Side-chain swaps in a minibinder against RelE

The starting design is a 91-residue minibinder that lays two helices against the addiction module toxin RelE from Nitrospirillum.

Target sequence: MRVILTPQAQAEYIEAIEWYRQQAPGLDKRLRAAFADTRKRIAAGPLRFPSTIGGTRRARLRDFPYLVIYRLAGDTIQVVAFFHTSRRPRQWQRRM

Starting binder sequence: MSKAAREELEKKLQEMMEKFTEVMEKIDEKGYSDKDEIAFIKMGKIVSKGAMAGEDVKEIAKKLRKLLKKTEMSDEAREYFEGFIEAIEKL

Backbone model:
């Protein structure tokens, strides 16, 4: 199954990348690798991850405090949020 | 815009989101960089907002061409967006 990001999820992901780039050399590349691994794991078994509200599911990044919120839309996996775990969940849930 | 043009524009927006995933996975390949990711986000917002508002495709294309002139991106991304803009101008 193909994984795509909504415009809002794209923006959240890039904000995270830019944040970690400023914190230490190479940390942004590690975040990219962690997200790529998570997308691979979701694609391999999209129903194995816990359900959330609005027909979505959540997968946590390894080593980073982010959740990937996604849903199945036809034959596509749609990432609707790339969300920091310390933020209030309502910020992405009202998009549902 | 017509119903057919709107449906085709939404299909092309889907293709752009799929292209974003390709760019994201190929950073440092084919000349893609994080500047391209930012460019795709900006272009995608213009198309998405214009489609939702029922904006004429030629007006959406004008906004995209203005953004193309002032946004840093790879040659690969620039070529993609030039083709994208030409395609929507014909809708």
């Amino acid at each position: 199954m193909r994984v795509i990001l909504t415009p809002q999820a794209q923006a959240e992901y890039i904000e995270a990348i830019e944040w970690y780039r400023q914190q230490a050399p190479g940390l942004d590349k590690r975040l990219r690798a962690a997200f790529a691994d998570t997308r691979k794991r979701i694609a391999a078994g999209p129903l194995r991850f816990p359900s959330t509200i609005g027909g979505t599911r959540r997968a946590r990044l390894r080593d980073f405090p982010y959740l990937v919120i996604y849903r199945l839309a036809g034959d596509t996996i749609q990432v609707v949020a790339f969300f920091h775990t310390s933020r209030r969940p309502r910020q992405w849930q009202r998009r549902m | 815009m017509s119903k057919a043009a709107r449906e085709e524009l939404e299909k092309k927006l889907q293709e752009m989101m799929e292209k974003f995933t390709e760019v994201m996975e190929k950073i440092d390949e084919k000349g893609y960089s994080d500047k391209d990711e930012i460019a795709f986000i900006k272009m995608g917002k213009i198309v998405s907002k214009g489609a939702m508002a029922g904006e004429d495709v030629k007006e959406i294309a004008k906004k995209l061409r203005k953004l193309l002139k002032k946004t840093e991106m790879s040659d690969e991304a620039r070529e993609y967006f030039e083709g994208f803009i030409e395609a929507i101008e014909k809708l």

The structures are predictions, and every change in binding comes from a computational model's assessment of them, not from measurement.

On the binder's first helix, Met17 rests on target Pro7, Phe20 on Gln10, and Met24 on Leu5, Tyr13, Phe35 and Arg39. Binder Thr21 hydrogen-bonds to the backbone of target Val3, while binder Glu18 and Glu25 form salt bridges with target Arg2 and Arg39. From the second helix, Asp34 and Glu37 pair with target Arg21 and Arg32, and Ile41 lies against target Gln10 and Ile14. Each trial is compared with the baseline, the best design so far.

The first trial changes phenylalanine 20 to tyrosine and isoleucine 27 to leucine. The pair is predicted to be neutral. The binder adopts a different pose, in which Tyr20 leaves target Gln10 for Ile17 and Arg32, hydrogen-bonding to the latter. Leu27 loses the isoleucine's faint contact with Arg32. Neither swap is kept.

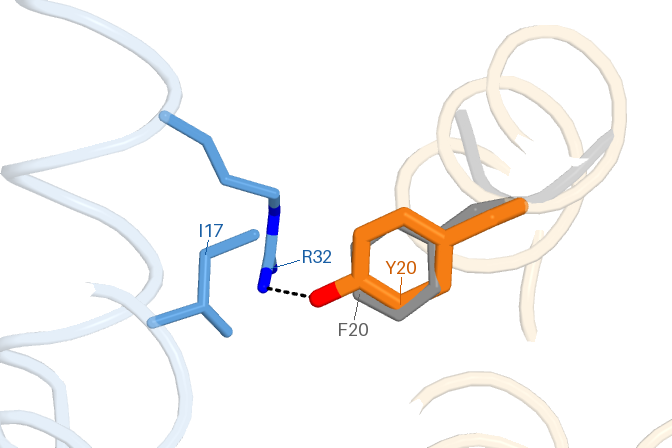
Phenylalanine 20 to tyrosine near target Ile17 and Arg32, with the old binder laid onto the new pose, the old side chain gray, the new one orange and target residues blue. Only one of the repeated predictions is pictured each time, with dashes for its possible hydrogen bonds; the description keeps to bonds found in a majority of the models.

Next comes phenylalanine 20 to glutamine. Predicted affinity decreases sharply. Both side chains lie against target Gln10, so the likely cost is putting a polar amide where a nonpolar surface is preferred.

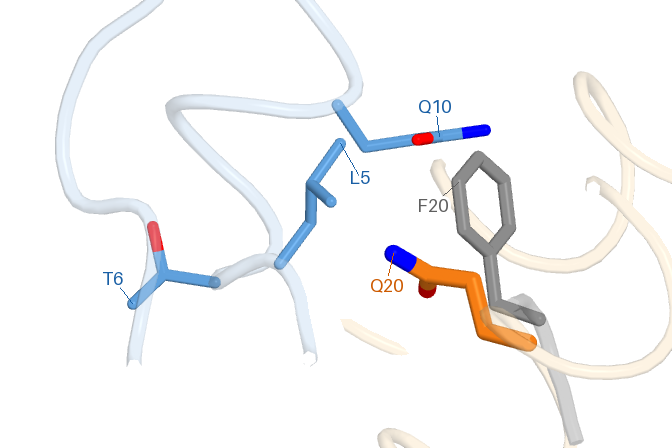
Phenylalanine 20 to glutamine, with target Leu5, Thr6 and Gln10.

With phenylalanine 20 to leucine, predicted affinity increases greatly. Leu20 still meets target Gln10, but the pose shifts. Binder Met17 now reaches Gln10 too, and binder Asp28 forms salt bridges with target Arg32 and Arg39. Binder Thr21 gives up its bond to Val3, Glu37 leaves Ile14, and Ile41 leaves Gln10. A smaller side chain that remains hydrophobic may let the helix settle more favorably. This design becomes the baseline.

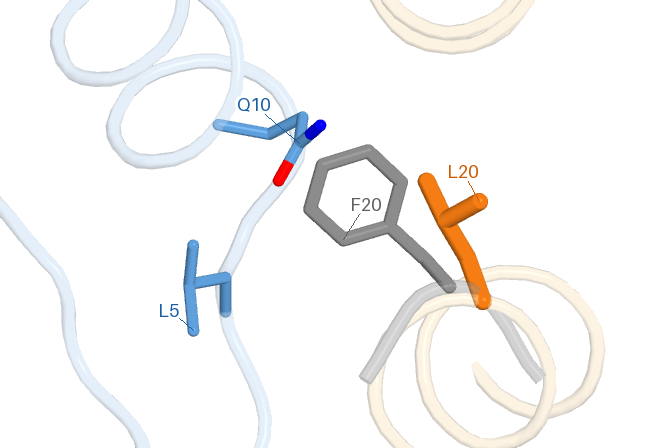
Phenylalanine 20 to leucine, with target Leu5 and Gln10.

Changing threonine 21 to glutamate and isoleucine 41 to glycine is predicted to be strongly deleterious. Glu21 trades the threonine's contact with target Ile4 for Val3 and a salt bridge to Arg39, which binder Met24 and Glu25 no longer engage. Ile41 covered target Ile14, Ile17 and Glu18, a patch that glycine hardly reaches. Glycine also tends to destabilize helices, though either swap could be responsible.

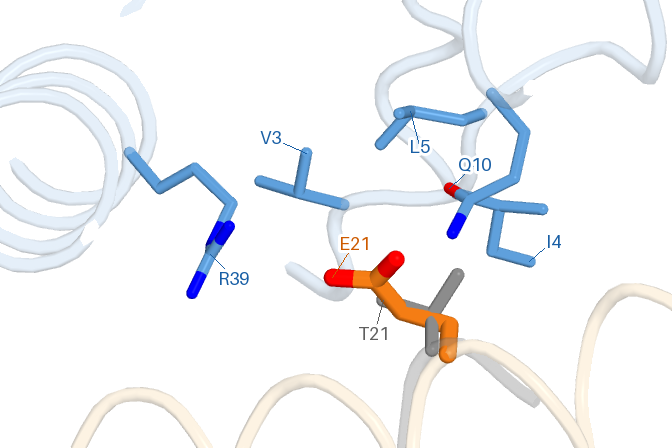
Threonine 21 to glutamate, with target Val3, Ile4, Leu5, Gln10 and Arg39.

The following trial combines glutamate 18 to arginine with glutamate 25 to aspartate. Predicted affinity holds about level. Binder Arg18 replaces the salt bridge to target Arg2 with a pairing of like charges, but stays against Ile4. The shorter Asp25 still reaches target Arg39. The baseline stands.

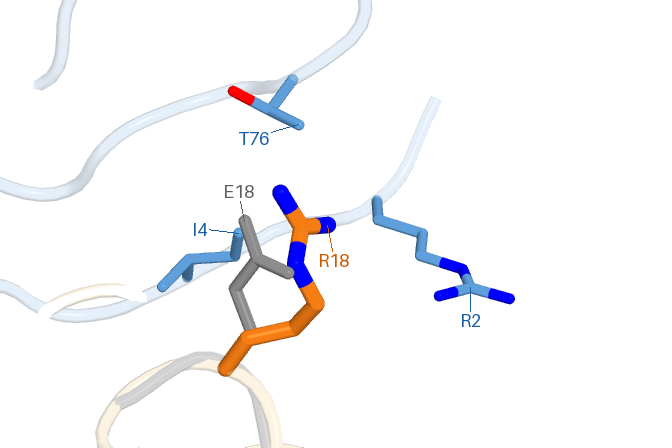
Glutamate 18 to arginine, with target Arg2, Ile4 and Thr76.

Glutamate 18 to alanine, alone, is predicted to be neutral. The salt bridge to target Arg2 disappears while contact with Ile4 survives. That ion pair apparently contributes little, as is common when water competes for both charges.

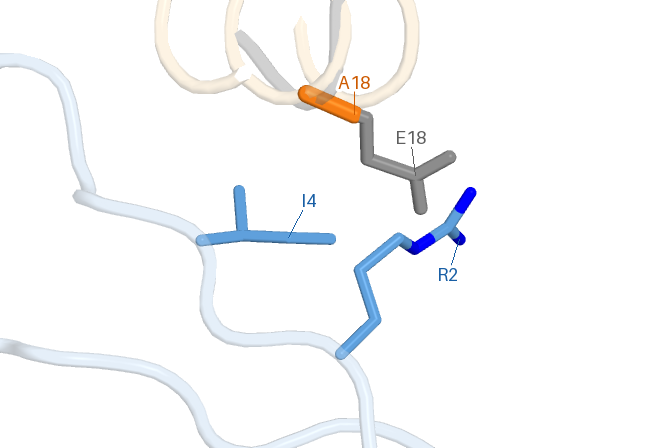
Glutamate 18 to alanine, with target Arg2 and Ile4.

Pairing glutamate 18 to alanine with tyrosine 32 to methionine also leaves predicted affinity essentially unchanged. Ala18 again keeps only target Ile4. In the binder's loop, Tyr32 leaned on target Arg32, whereas methionine just grazes Lys29 and Arg32. The loop contact seems dispensable.

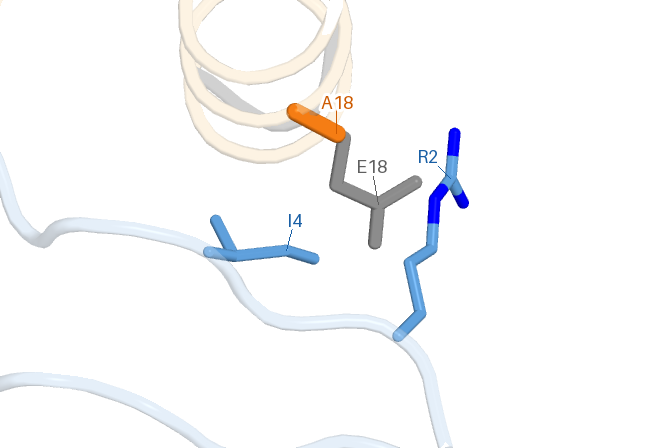
Glutamate 18 to alanine, with target Arg2 and Ile4.

For methionine 24 to leucine, the model expects a binder of similar strength. Leucine takes over the methionine's contacts with target Tyr13 and Arg39, suggesting that either hydrophobic side chain serves in this baseline. Met24 stays.

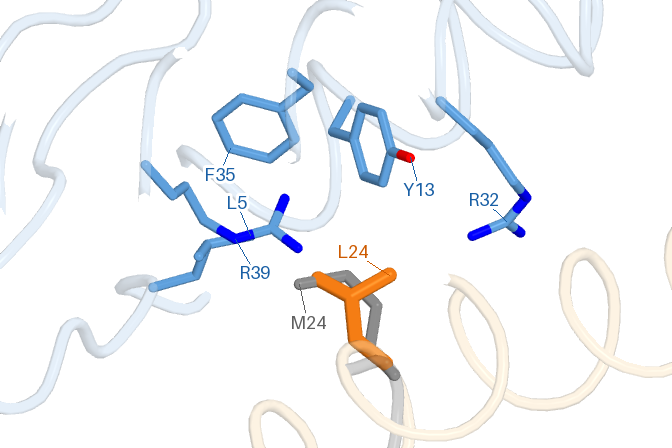
Methionine 24 to leucine, with target Leu5, Tyr13, Arg32, Phe35 and Arg39.

Methionine 17 to aspartate is expected to give a much weaker binder. The methionine lay across target Pro7 and Gln10, while aspartate offers only a hydrogen bond to Gln10. The pose shifts, and binder Glu25 and Asp28 lose their salt bridges. A short, charged group is probably a poor replacement for nonpolar cover over the proline ring.

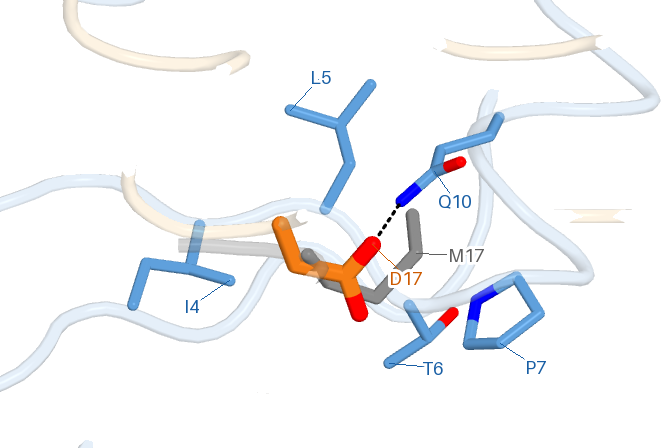
Methionine 17 to aspartate, with target Ile4, Leu5, Thr6, Pro7 and Gln10.

When methionine 17 to aspartate is joined by serine 48 to asparagine, predicted affinity again falls steeply. Asp17 bonds to target Gln10 and abandons Pro7 as before. Ser48 sat against target Gln10 and Ala11, but asparagine only brushes Pro7 in the shifted pose. Since Asp17 alone produces a large drop, the asparagine's share is unclear.

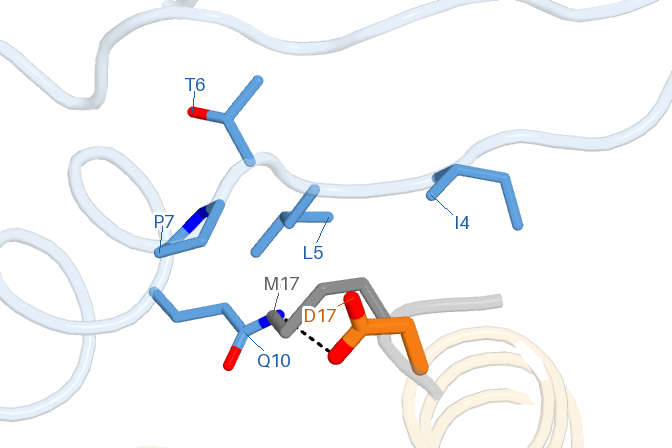
Methionine 17 to aspartate, with target Ile4, Leu5, Thr6, Pro7 and Gln10.

Glutamate 25 to aspartate together with glutamate 37 to histidine is predicted to be beneficial. Asp25 preserves the salt bridge to target Arg39. Binder Glu37 touched target Ile17 and paired with Arg32, but also sat close to the target's negatively charged Asp28. Histidine, mostly uncharged, lies against Arg32 and hydrogen-bonds to it. Relief of repulsion is a plausible explanation, although binder Asp34 now approaches the same target aspartate and neither swap is tested alone. Both enter the new baseline.

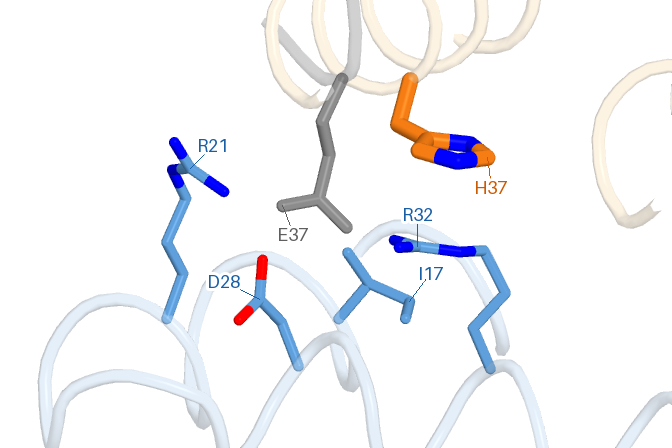
Glutamate 37 to histidine, with target Ile17, Arg21, Asp28 and Arg32.

On this baseline, methionine 17 to glutamine with tyrosine 32 to methionine is predicted to be highly deleterious. Gln17 keeps target Pro7 but loses Gln10, and binder position 32 has no consistent target contact before or after. Nonpolar contacts also lapse between binder Met24 and target Phe35, and between binder Ile41 and target Ile14.

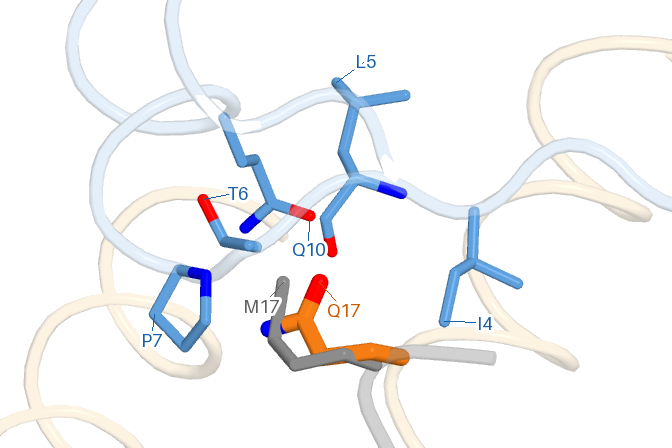
Methionine 17 to glutamine, with target Ile4, Leu5, Thr6, Pro7 and Gln10.

Combining methionine 17 to glutamine with isoleucine 46 to leucine makes for a far weaker predicted binder. The pose shifts, and Gln17 leaves target Pro7, only skimming Ile4 and Gln10. Binder Thr21 moves its hydrogen bond from the backbone of target Leu5 to that of Val3. Binder position 46 stays clear of the target, so any effect it has is presumably indirect.

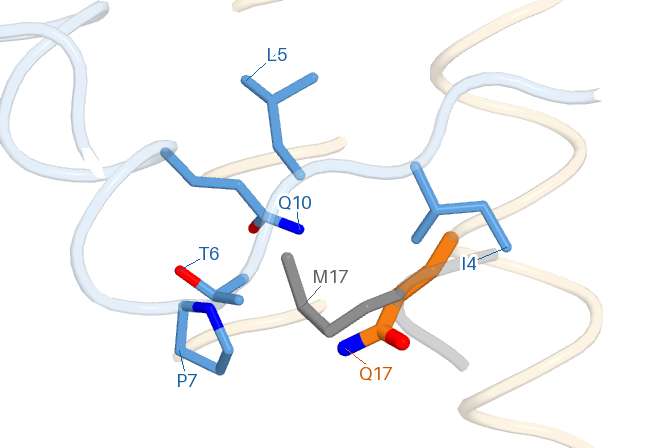
Methionine 17 to glutamine, with target Ile4, Leu5, Thr6, Pro7 and Gln10.

Methionine 17 to glutamine by itself decreases predicted affinity, though less severely. Glutamine lies along target Leu5, Thr6 and Pro7 and hydrogen-bonds to Gln10 and the Leu5 backbone, while binder Ile41 loses target Ile14. The new bonds may not repay the cost of taking an amide out of water, a cost methionine avoids.

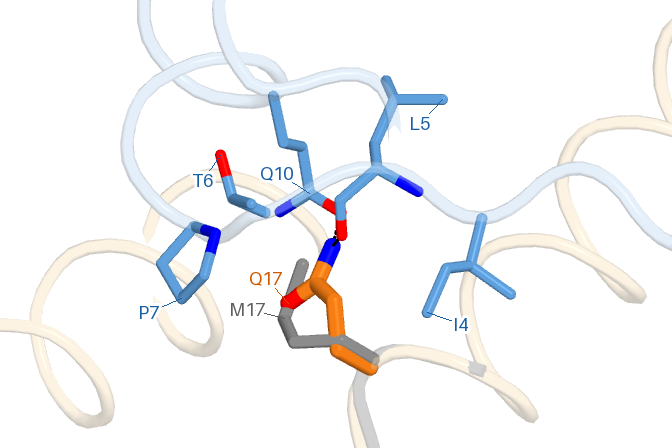
Methionine 17 to glutamine, with target Ile4, Leu5, Thr6, Pro7 and Gln10.

The swap of leucine 20 to phenylalanine lowers predicted affinity by a wide margin. The ring keeps target Gln10 and adds Tyr13, but binder Thr21 loses its bond to the Leu5 backbone and binder Asp28 its salt bridge to Arg39. This mirrors the earlier opposite swap and suggests that the ring's bulk disturbs the fit of its neighbors.

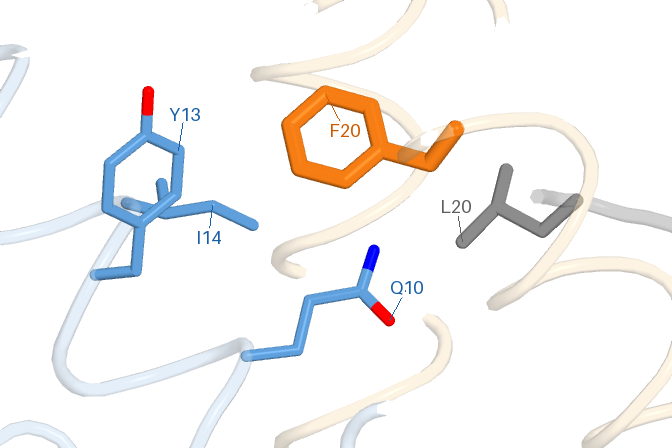
Leucine 20 to phenylalanine near target Gln10, Tyr13 and Ile14, with the old binder laid onto the new pose.

Glutamate 18 to alanine, tried on the current baseline, is predicted to be neutral. Alanine gives up both the packing and the salt bridge with target Arg2 while retaining Ile4, further evidence that this charge is optional.

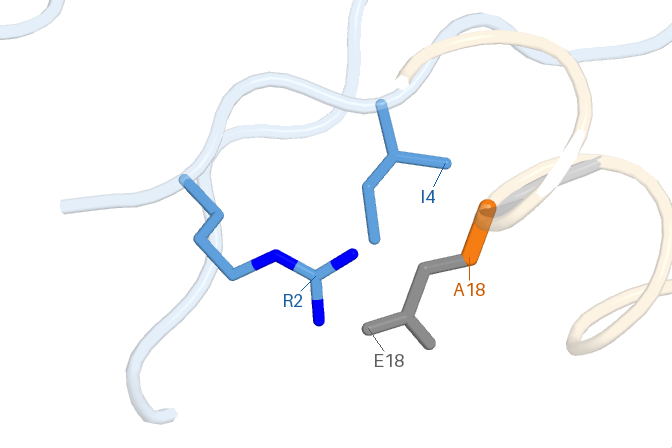
Glutamate 18 to alanine, with target Arg2 and Ile4.

Methionine 17 to glutamine plus methionine 24 to leucine is expected to yield a much weaker binder. Gln17 touches target Pro7 and bonds to Gln10 and the Leu5 backbone. Met24 spans target Leu5, Tyr13, Phe35 and Arg39 in this baseline, but leucine retains only Tyr13. That reduced reach may add to the glutamine's penalty, even though leucine was tolerated earlier.

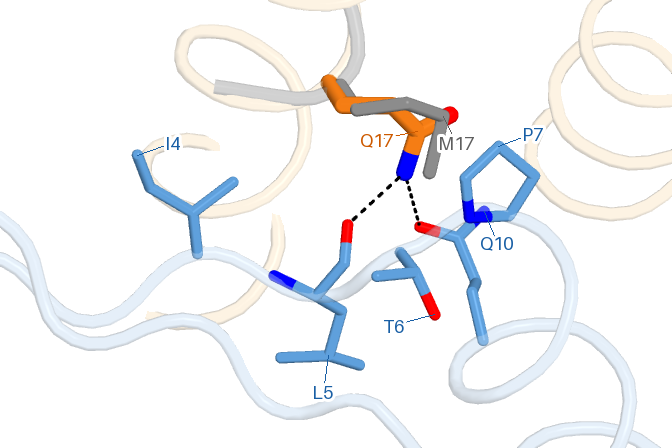
Methionine 17 to glutamine, with target Ile4, Leu5, Thr6, Pro7 and Gln10.

With glutamate 22 to arginine and aspartate 28 to glutamate, predicted affinity scarcely moves. Binder position 22, previously just within reach of target Arg2, now puts a like charge near it. Binder Glu28 leaves target Ala36 and moves its salt bridge from Arg39 to Arg32, perhaps an even exchange. Neither swap is adopted.

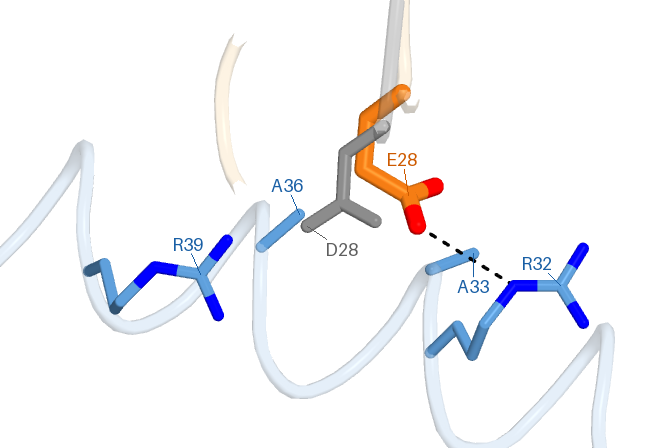
Aspartate 28 to glutamate, with target Arg32, Ala33, Ala36 and Arg39.

Alanine 51 to glutamate is predicted to be strongly deleterious. Both residues touch target Pro7, but with glutamate present, binder Ser48 and Met52 lose that proline and Ser48 also loses Gln10. The larger, charged side chain probably crowds a close nonpolar fit, with no positive partner to compensate.

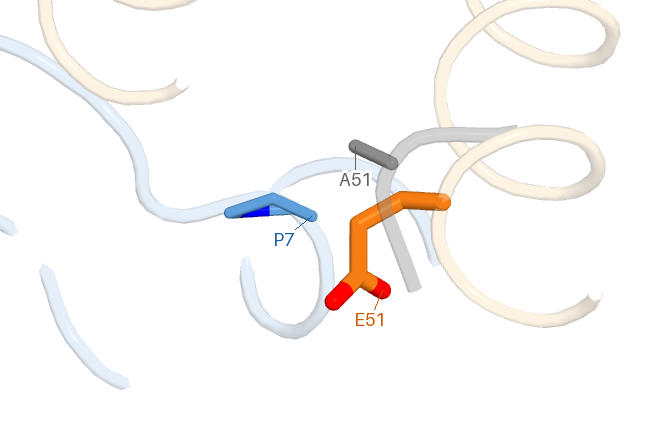
Alanine 51 to glutamate, with target Pro7.

The best design overall carries phenylalanine 20 to leucine, glutamate 25 to aspartate and glutamate 37 to histidine. Its interface is modelled with confidence, and it is expected to be a much stronger binder than the starting design.

Final binder sequence: MSKAAREELEKKLQEMMEKLTEVMDKIDEKGYSDKDHIAFIKMGKIVSKGAMAGEDVKEIAKKLRKLLKKTEMSDEAREYFEGFIEAIEKL

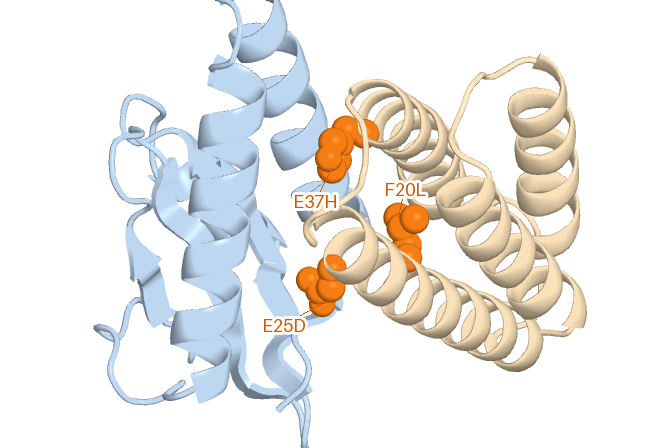
The final complex, with the target pale blue, the binder pale orange and side chains that differ from the start as orange spheres.

Against this target, the predictions favor close nonpolar packing around Pro7 and Gln10. On the binder, that means methionine at 17, a compact leucine at 20 and a small alanine at 51. Binder Met24 covers target Leu5, Tyr13 and Phe35, with leucine tolerated in one setting. Thr21, bonded to the target's strand, and Ile41, over target Ile14 and Ile17, appear worth keeping, though they were only replaced together.

Around that core, the predictions favor acidic binder residues at 25 and 28 facing target Arg39 and Arg32, with histidine at 37 near Arg32 and the target's Asp28, a gain seen only alongside Asp25. Charge at binder positions 18 and 22, near target Arg2, seems to matter little. They disfavor aspartate or glutamine at 17, glutamine or phenylalanine at 20, and glutamate at 51.